# Side-chain swaps in a minibinder against RecX

The target was the regulatory protein RecX from Porphyromonas.

Target sequence: MKTEEELLNRMQAYCARTEHCRSEVAAKLRQAGTDELMIERLLQRLVEDRFIDEDRFARAYARDKYRFNGWGPKRIALELVKRHIPDSIIGSTLLDLEEGEDKIEDNLPRLLERKLRSIKDTDDRGRLHRLVRWAVGRGFEYEQVMREASRLLRKGYEEDS

Starting binder sequence: GLSKEEVIEKLKEVVEIARELKRLGSNDAEKKKYINTVILAAFAGGYRIDPEVKALLKELKAI

Co-folded model of the target and the binder:
Amino acid sequence: MKTEEELLNRMQAYCARTEHCRSEVAAKLRQAGTDELMIERLLQRLVEDRFIDEDRFARAYARDKYRFNGWGPKRIALELVKRHIPDSIIGSTLLDLEEGEDKIEDNLPRLLERKLRSIKDTDDRGRLHRLVRWAVGRGFEYEQVMREASRLLRKGYEEDS
Amino acid sequence: GLSKEEVIEKLKEVVEIARELKRLGSNDAEKKKYINTVILAAFAGGYRIDPEVKALLKELKAI
Repeated sequence: MKTEEELLNRMQAYCARTEHCRSEVAAKLRQAGTDELMIERLLQRLVEDRFIDEDRFARAYARDKYRFNGWGPKRIALELVKRHIPDSIIGSTLLDLEEGEDKIEDNLPRLLERKLRSIKDTDDRGRLHRLVRWAVGRGFEYEQVMREASRLLRKGYEEDS
Repeated sequence: GLSKEEVIEKLKEVVEIARELKRLGSNDAEKKKYINTVILAAFAGGYRIDPEVKALLKELKAI
């Protein structure tokens, strides 16, 4: 049986490697068989010592998913909710992401154009449908996706003609 | 979840709350939480591209 101090040292190392939220660390401690009262004490200590900082986690998560995974803000919001990040943190995180240097409006056309190159359907309706489903699934708003995807398919058709 | 019209109404409300908090120099935690809960609802509902929602979110950021 691992002592509270042994588990604390392990979780400090775990949190030092990458950002983690409370729910992720709690799940890891449950997997190790830690009782709920000890889990709560360990989480409190990790938060007090800034090894867990849910504001820092949410901001890193949102930036990474937006920049490297091409996720839209709706999906990012819902995934942070699933991770039990407080609403107060999620709201400020998303507002800062939306008003930051990498506006989503600037990235969506490039993301759609890149994805369109990988779609091999032979008719434009099929290509449009797959492109739109893909982008909405990544958390972008349907109306914006539809507008931009339709524009790309018209442009491609005219250039190929 | 909240409708787009409900989110817009709540965003107008929280813009006024945010202005009052800034004017008073207040750190009222419950009001700050409410402001951010409304912001979350706008993003989770997929309303950020609506011109009125976008303008209100931009106004909140500027405060």

All structures and changes in binding described here were predicted, and none was measured.

## Step 1: L57A/K58E

Scored the L57A/K58E variant against the starting binder, the first reference; predicted verdict, strongly detrimental. On binder helix 3, L57 had rested against target L95, and K58 had grazed target E99. The variant could not be placed reliably. Alanine probably gave up hydrophobic contact while glutamate brought like charges together, but the two effects were not separated.

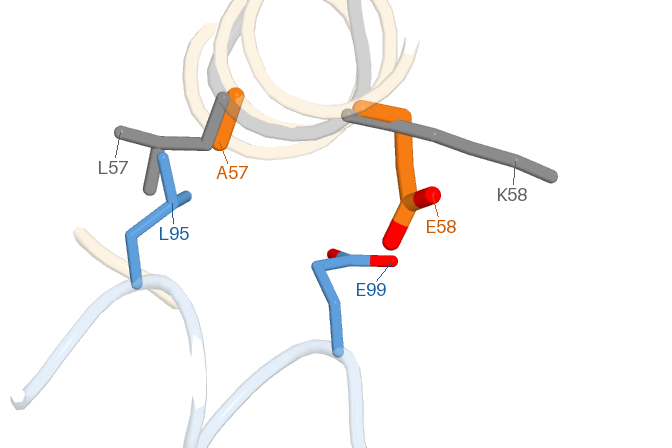
L57A/K58E laid onto the reference pose near target L95 and E99, with old side chains gray, new ones orange and target residues blue. Here and below, any dashes link polar atoms that lie close in one sampled model; the description keeps to bonds found in a majority of the models.

## Step 2: N36T/F43L

The binder with N36T/F43L was predicted to underperform the reference by a wide margin. On binder helix 2, N36 had met target S88 and G91 and hydrogen-bonded to the S92 backbone. Binder F43 had sat among target P73, L94, L95 and E98. No trustworthy pose emerged, though leucine may have covered that largely nonpolar patch less well than a ring.

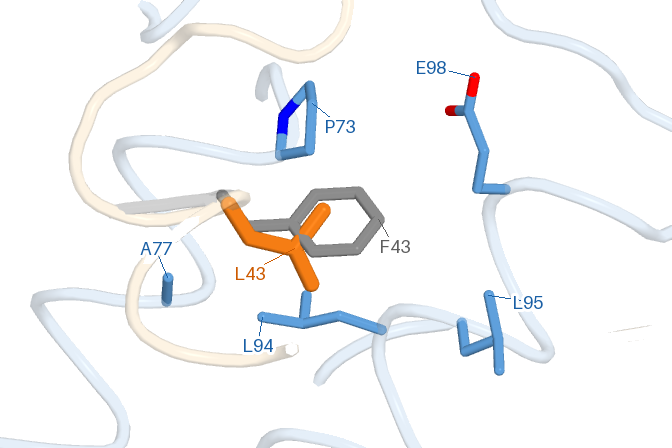
F43L overlaid on the reference pose, with target P73, L94, L95 and E98.

## Step 3: K33N/I49H

With K33N/I49H, binding was expected to fall far below the reference. Binder K33 had only brushed target S88, whereas the loop residue I49 had lain against target E141, E143 and Q144. This made the change from isoleucine to a polar ring the likelier cause, although there was no dependable model of the complex to check.

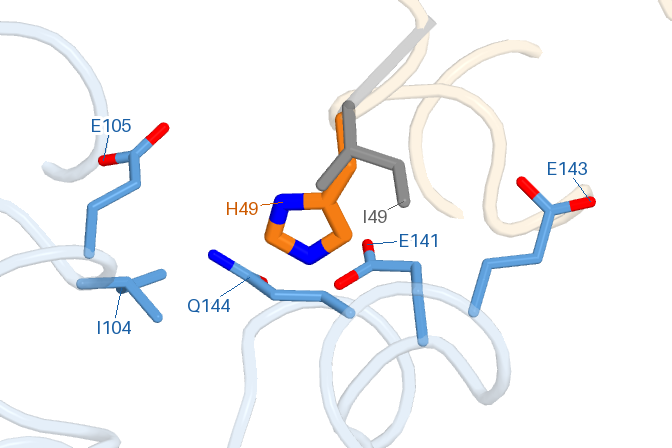
I49H superimposed on the reference pose, beside target E141, E143 and Q144.

## Step 4: F43Y/K58R

Scored F43Y/K58R; predicted verdict, beneficial. Binder Y43 kept the ring's contacts with target P73, L94, L95 and E98 and added a hydrogen bond to E98, a natural pairing for a hydroxyl and a carboxylate. Binder R58 formed a salt bridge with target E99 and a hydrogen bond to the L95 backbone. Elsewhere, binder K54 replaced R48 as the salt-bridge partner of target E98. Either swap could have supplied the gain, and both entered the new reference.

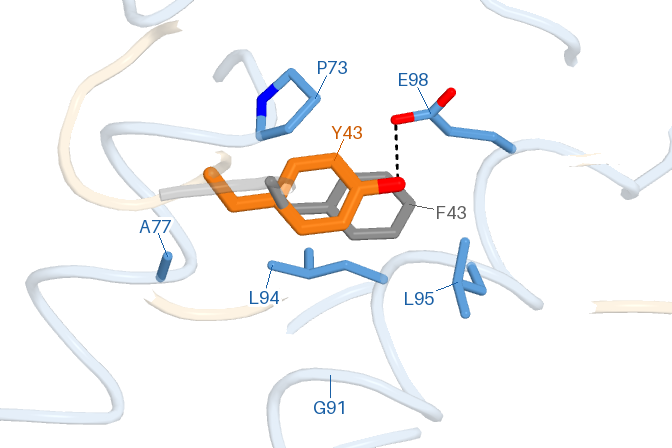
F43Y among target P73, L94, L95 and E98.

## Step 5: I39Q/Y43L

The binder with I39Q/Y43L fell far short of the reference in predicted binding. Binder I39 had leaned on target L95, which Y43 also touched. The variant had no reliable pose. Plausibly, glutamine was too polar for that surface, while leucine lacked both the ring and the hydroxyl that had bonded to target E98.

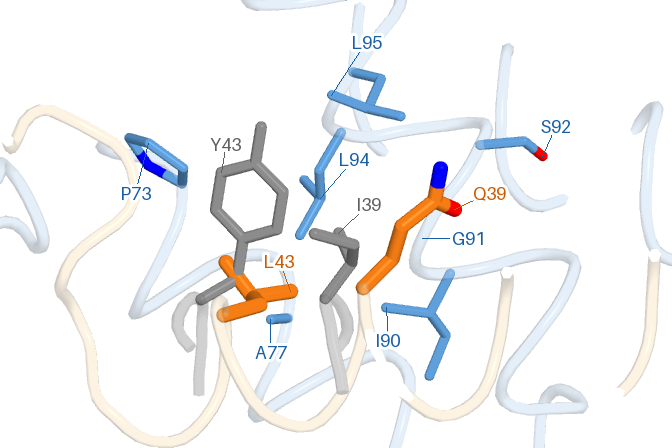
I39Q/Y43L with target P73, G91, L94 and L95.

## Step 6: K54R/K61Q

Once K54R/K61Q was introduced, binding was expected to decrease sharply relative to the reference. Binder K54 had touched target L95 and paired with E98, and binder K61 had paired with target D96. The new placement was uncertain. Glutamine could not preserve a salt bridge, and arginine, though still positive, may have fitted differently from lysine.

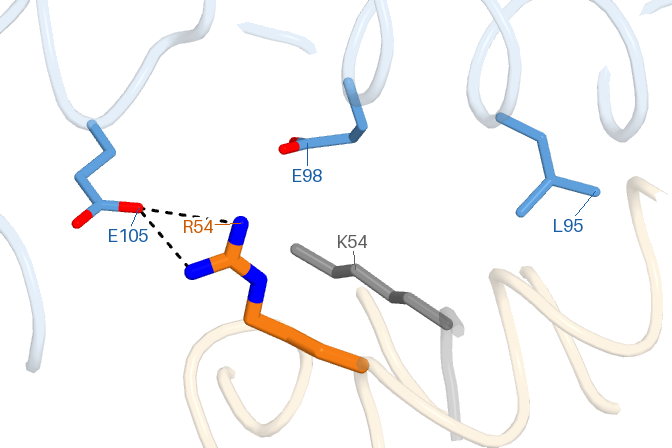
K54R near target L95, E98 and E105.

## Step 7: Y43G/G46W

Scored Y43G/G46W; computed verdict, severely detrimental. Glycine removed the whole side chain that had covered target P73, L94 and L95. Tryptophan added bulk to the binder loop, where G46 had skimmed target K74 and E141. Lost packing, crowding or a disturbed turn could each explain why no convincing complex was obtained.

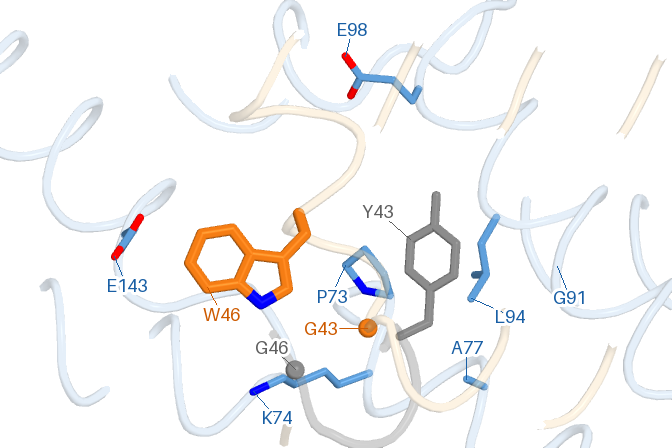
Y43G/G46W with target P73, K74, L94, E98 and E143.

## Step 8: N36S/L57I

The binder with N36S/L57I was predicted to underperform the reference. Binder S36 stayed against target S88 and gained a hydrogen bond to its backbone, but binder I57 hardly reached target L95. The pose moved, and binder Y43 lost its packing and hydrogen bond with target E98. New salt bridges from binder R48 to target E98 and E141 apparently did not compensate. The step 4 reference stood.

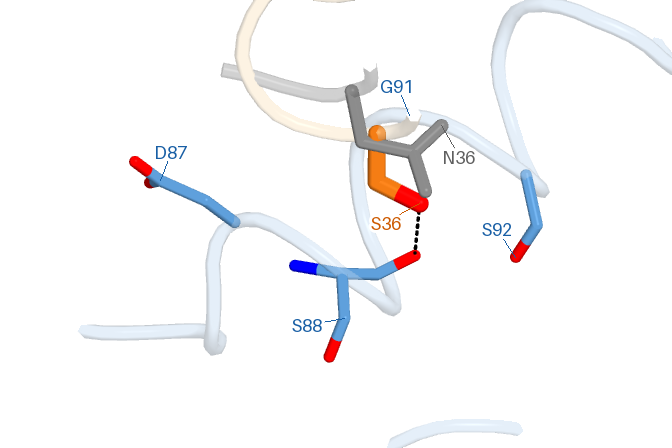
N36S beside target D87, S88, G91 and S92.

## Step 9: L40Y/A44V

With L40Y/A44V, binding was expected to increase over the reference. On binder helix 2, Y40 met the same target residues as leucine had: V81, D87 and I90. Binder A44 had made only glancing contact with target K74, A77 and L78, while V44 settled against L78. Binder Y43 also gained a hydrogen bond to the target L94 backbone. Valine may have filled a small hydrophobic gap, but its share was not isolated. This variant became the reference.

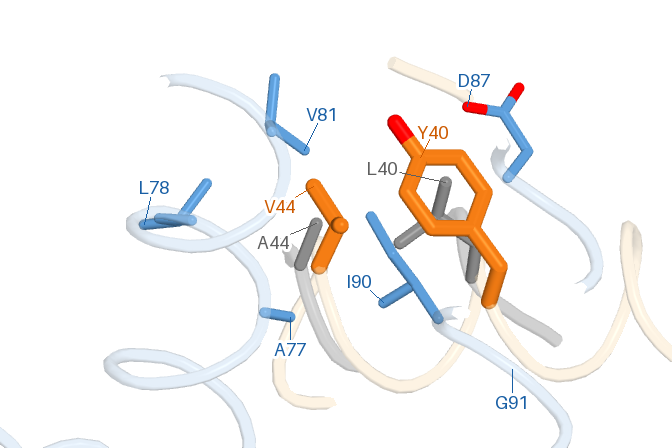
L40Y/A44V facing target L78, V81, D87 and I90.

## Step 10: Y43F/R48S

Scored Y43F/R48S; predicted verdict, strongly detrimental. Binder F43 still touched target L94 and L95, but lost P73 and the hydrogen bonds to L94 and E98. In the binder loop, R48 had lain along target E141 and formed a salt bridge with E143, whereas the short, neutral serine made no lasting contact. Binder V44 also left target L78, and binder K54 lost its bridge to target E98, suggesting that the damage spread beyond the swapped sites.

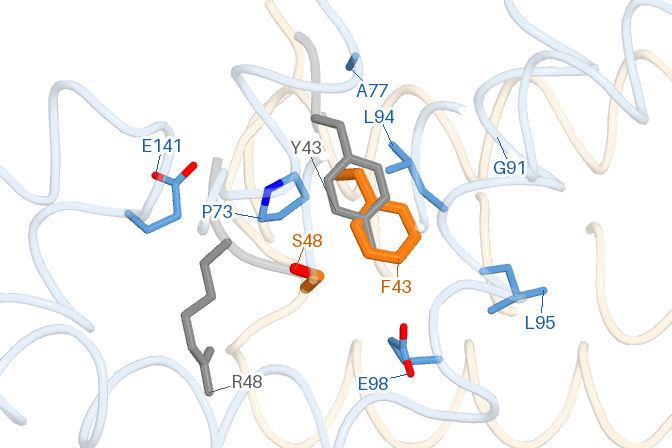
Y43F/R48S with target P73, L94, L95, E98 and E141.

## Step 11: Y40N/Y43F

The binder with Y40N/Y43F trailed the reference badly in predicted binding. Asparagine put a small polar group where a ring had covered target V81 and I90, and phenylalanine removed the hydroxyl available to target E98. No firm pose was found. Since the starting binder had docked with F43, that residue alone seemed an incomplete explanation.

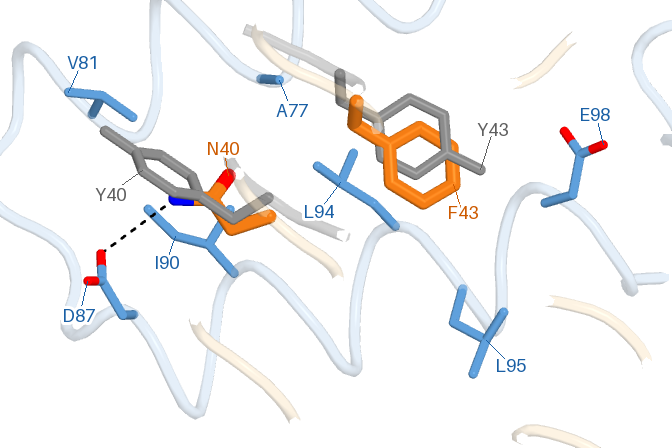
Y40N/Y43F with target V81, D87, I90, L94 and E98.

## Step 12: Y43V/R48H

After Y43V/R48H, binding was expected to drop steeply from the reference. Valine was probably too short to span target P73, L94, L95 and E98 as tyrosine had. Histidine, shorter than arginine and mostly uncharged, seemed a poor partner for target E143. Both readings remained inferences, since the variant's position was unresolved.

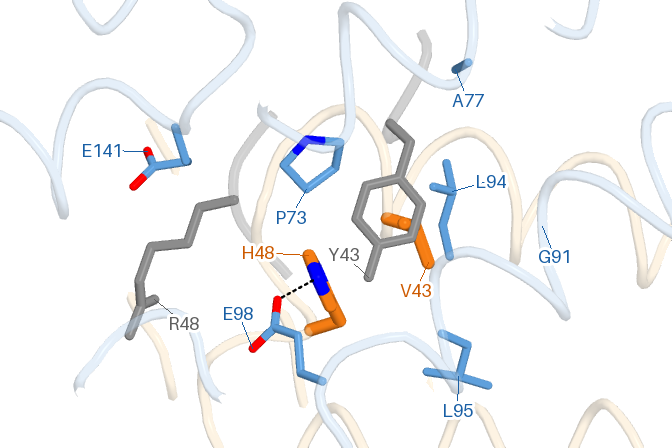
Y43V/R48H near target P73, L94, E98 and E141.

## Step 13: Y43W/G45Y

Scored Y43W/G45Y; computed verdict, heavily detrimental. Tryptophan kept binder position 43 aromatic, but was larger and had no hydroxyl for target E98. Binder G45, at the end of helix 2, had only just touched target K74, and there may have been no room for tyrosine. Without a credible pose, the contacts could not settle the cause.

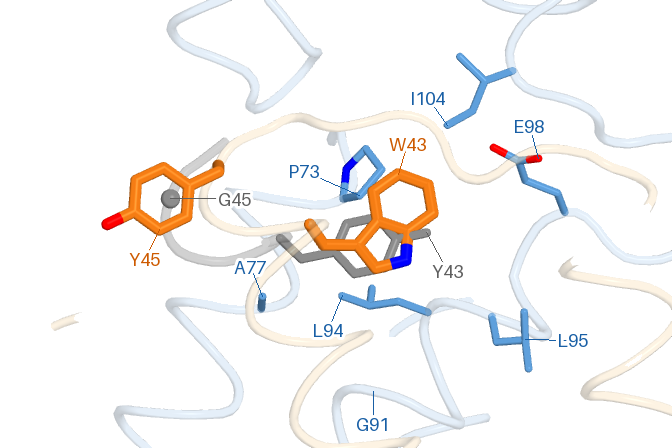
Y43W/G45Y with target P73, L94, L95, E98 and I104.

## Step 14: Y40S/R58K

The binder with Y40S/R58K roughly matched the reference in predicted binding. Binder S40 kept target D87 and I90 but lost V81, and binder K58 did not hold arginine's contact with target E99. Binder V44 also slipped off target L78. New contacts from binder K33, T37 and I39 to target S88, D87 and L95, respectively, may have offset these losses. A ring at position 40 thus appeared dispensable here. Neither swap was carried forward from this step.

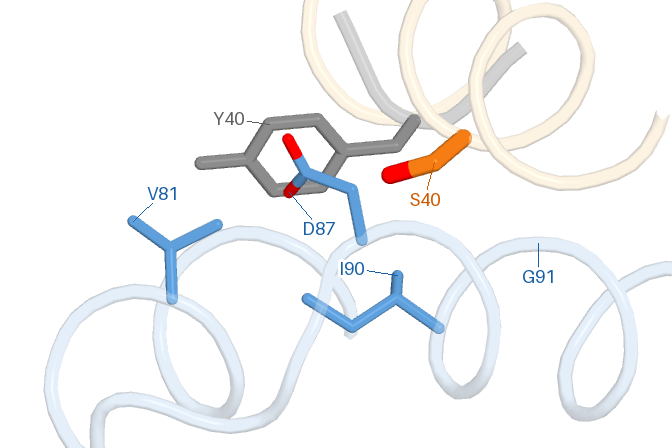
Y40S beside target V81, D87, I90 and G91.

## Step 15: Y43L/G45E

With Y43L/G45E, binding was expected to decrease greatly relative to the reference. Leucine again replaced the ring that had packed against target P73, L94 and L95, and again no reliable pose resulted. Glutamate at binder position 45 might have attracted target K74, but any such benefit was not apparent in this pairing.

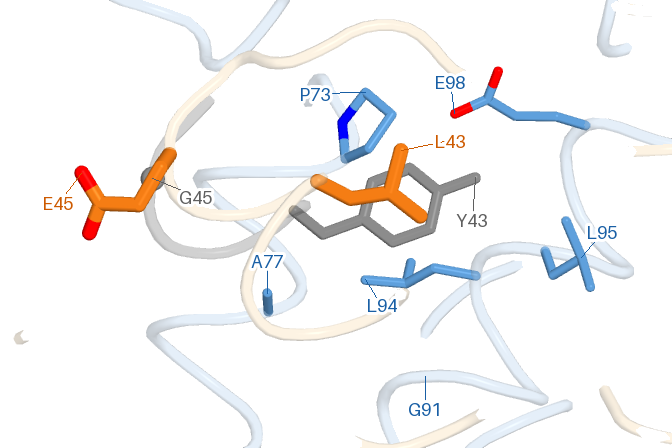
Y43L/G45E laid onto the reference pose, with target P73, L94, L95 and E98.

## Step 16: N36H/R58K

Scored N36H/R58K; predicted verdict, beneficial. Binder H36 lay against target S88 and S92, as asparagine had, and binder K58 kept arginine's contact with target E99. The unchanged contacts did not explain the gain. R58K had also appeared in step 14, but with a different partner, so neither swap could be credited alone. Both were kept.

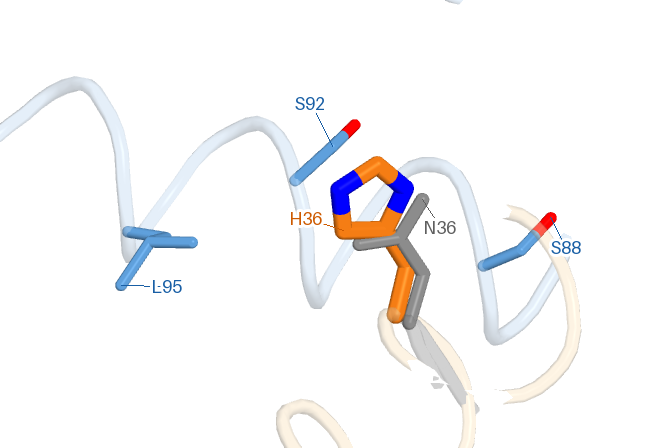
N36H near target S88, S92 and L95.

## N36H/L40Y/F43Y/A44V in the complex

The step 16 variant was the best overall, with a confidently modelled interface and far better predicted binding than the start. It carried N36H/L40Y/F43Y/A44V, with position 58 back at its original lysine.

Final binder sequence: GLSKEEVIEKLKEVVEIARELKRLGSNDAEKKKYIHTVIYAAYVGGYRIDPEVKALLKELKAI

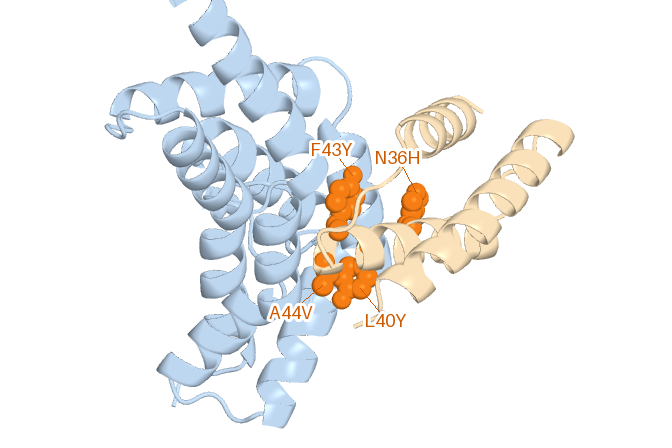
The whole final complex, with the target pale blue, the binder pale orange and side chains that differ from the start as orange spheres.

## What the predictions favored against RecX

On binder helix 2, the predictions favored tyrosine at 43, with its ring on target P73, L94 and L95 and a hydrogen bond to E98. Around it, the best binder had isoleucine at 39 against target G91, valine at 44 against target L78, and histidine at 36 against target S88 and S92. Position 40, facing target V81, D87 and I90, looked more tolerant: tyrosine was retained, but a serine variant kept pace.

Toward the target's acidic residues, the models favored positive side chains: binder R48 at target E141 and E143, and binder K54, K58 and K61 at target E98, E99 and D96, respectively. Among those lysines, binder L57 supplied hydrophobic contact with target L95.

The predictions argued against replacing binder Y43, shortening or reshaping L57, removing the charge at 48 or 61, reversing it at 58, placing polar residues at 39 or 49, and enlarging G45 or G46. Every swap was made alongside another, so these cautions applied most firmly to the pairs tested.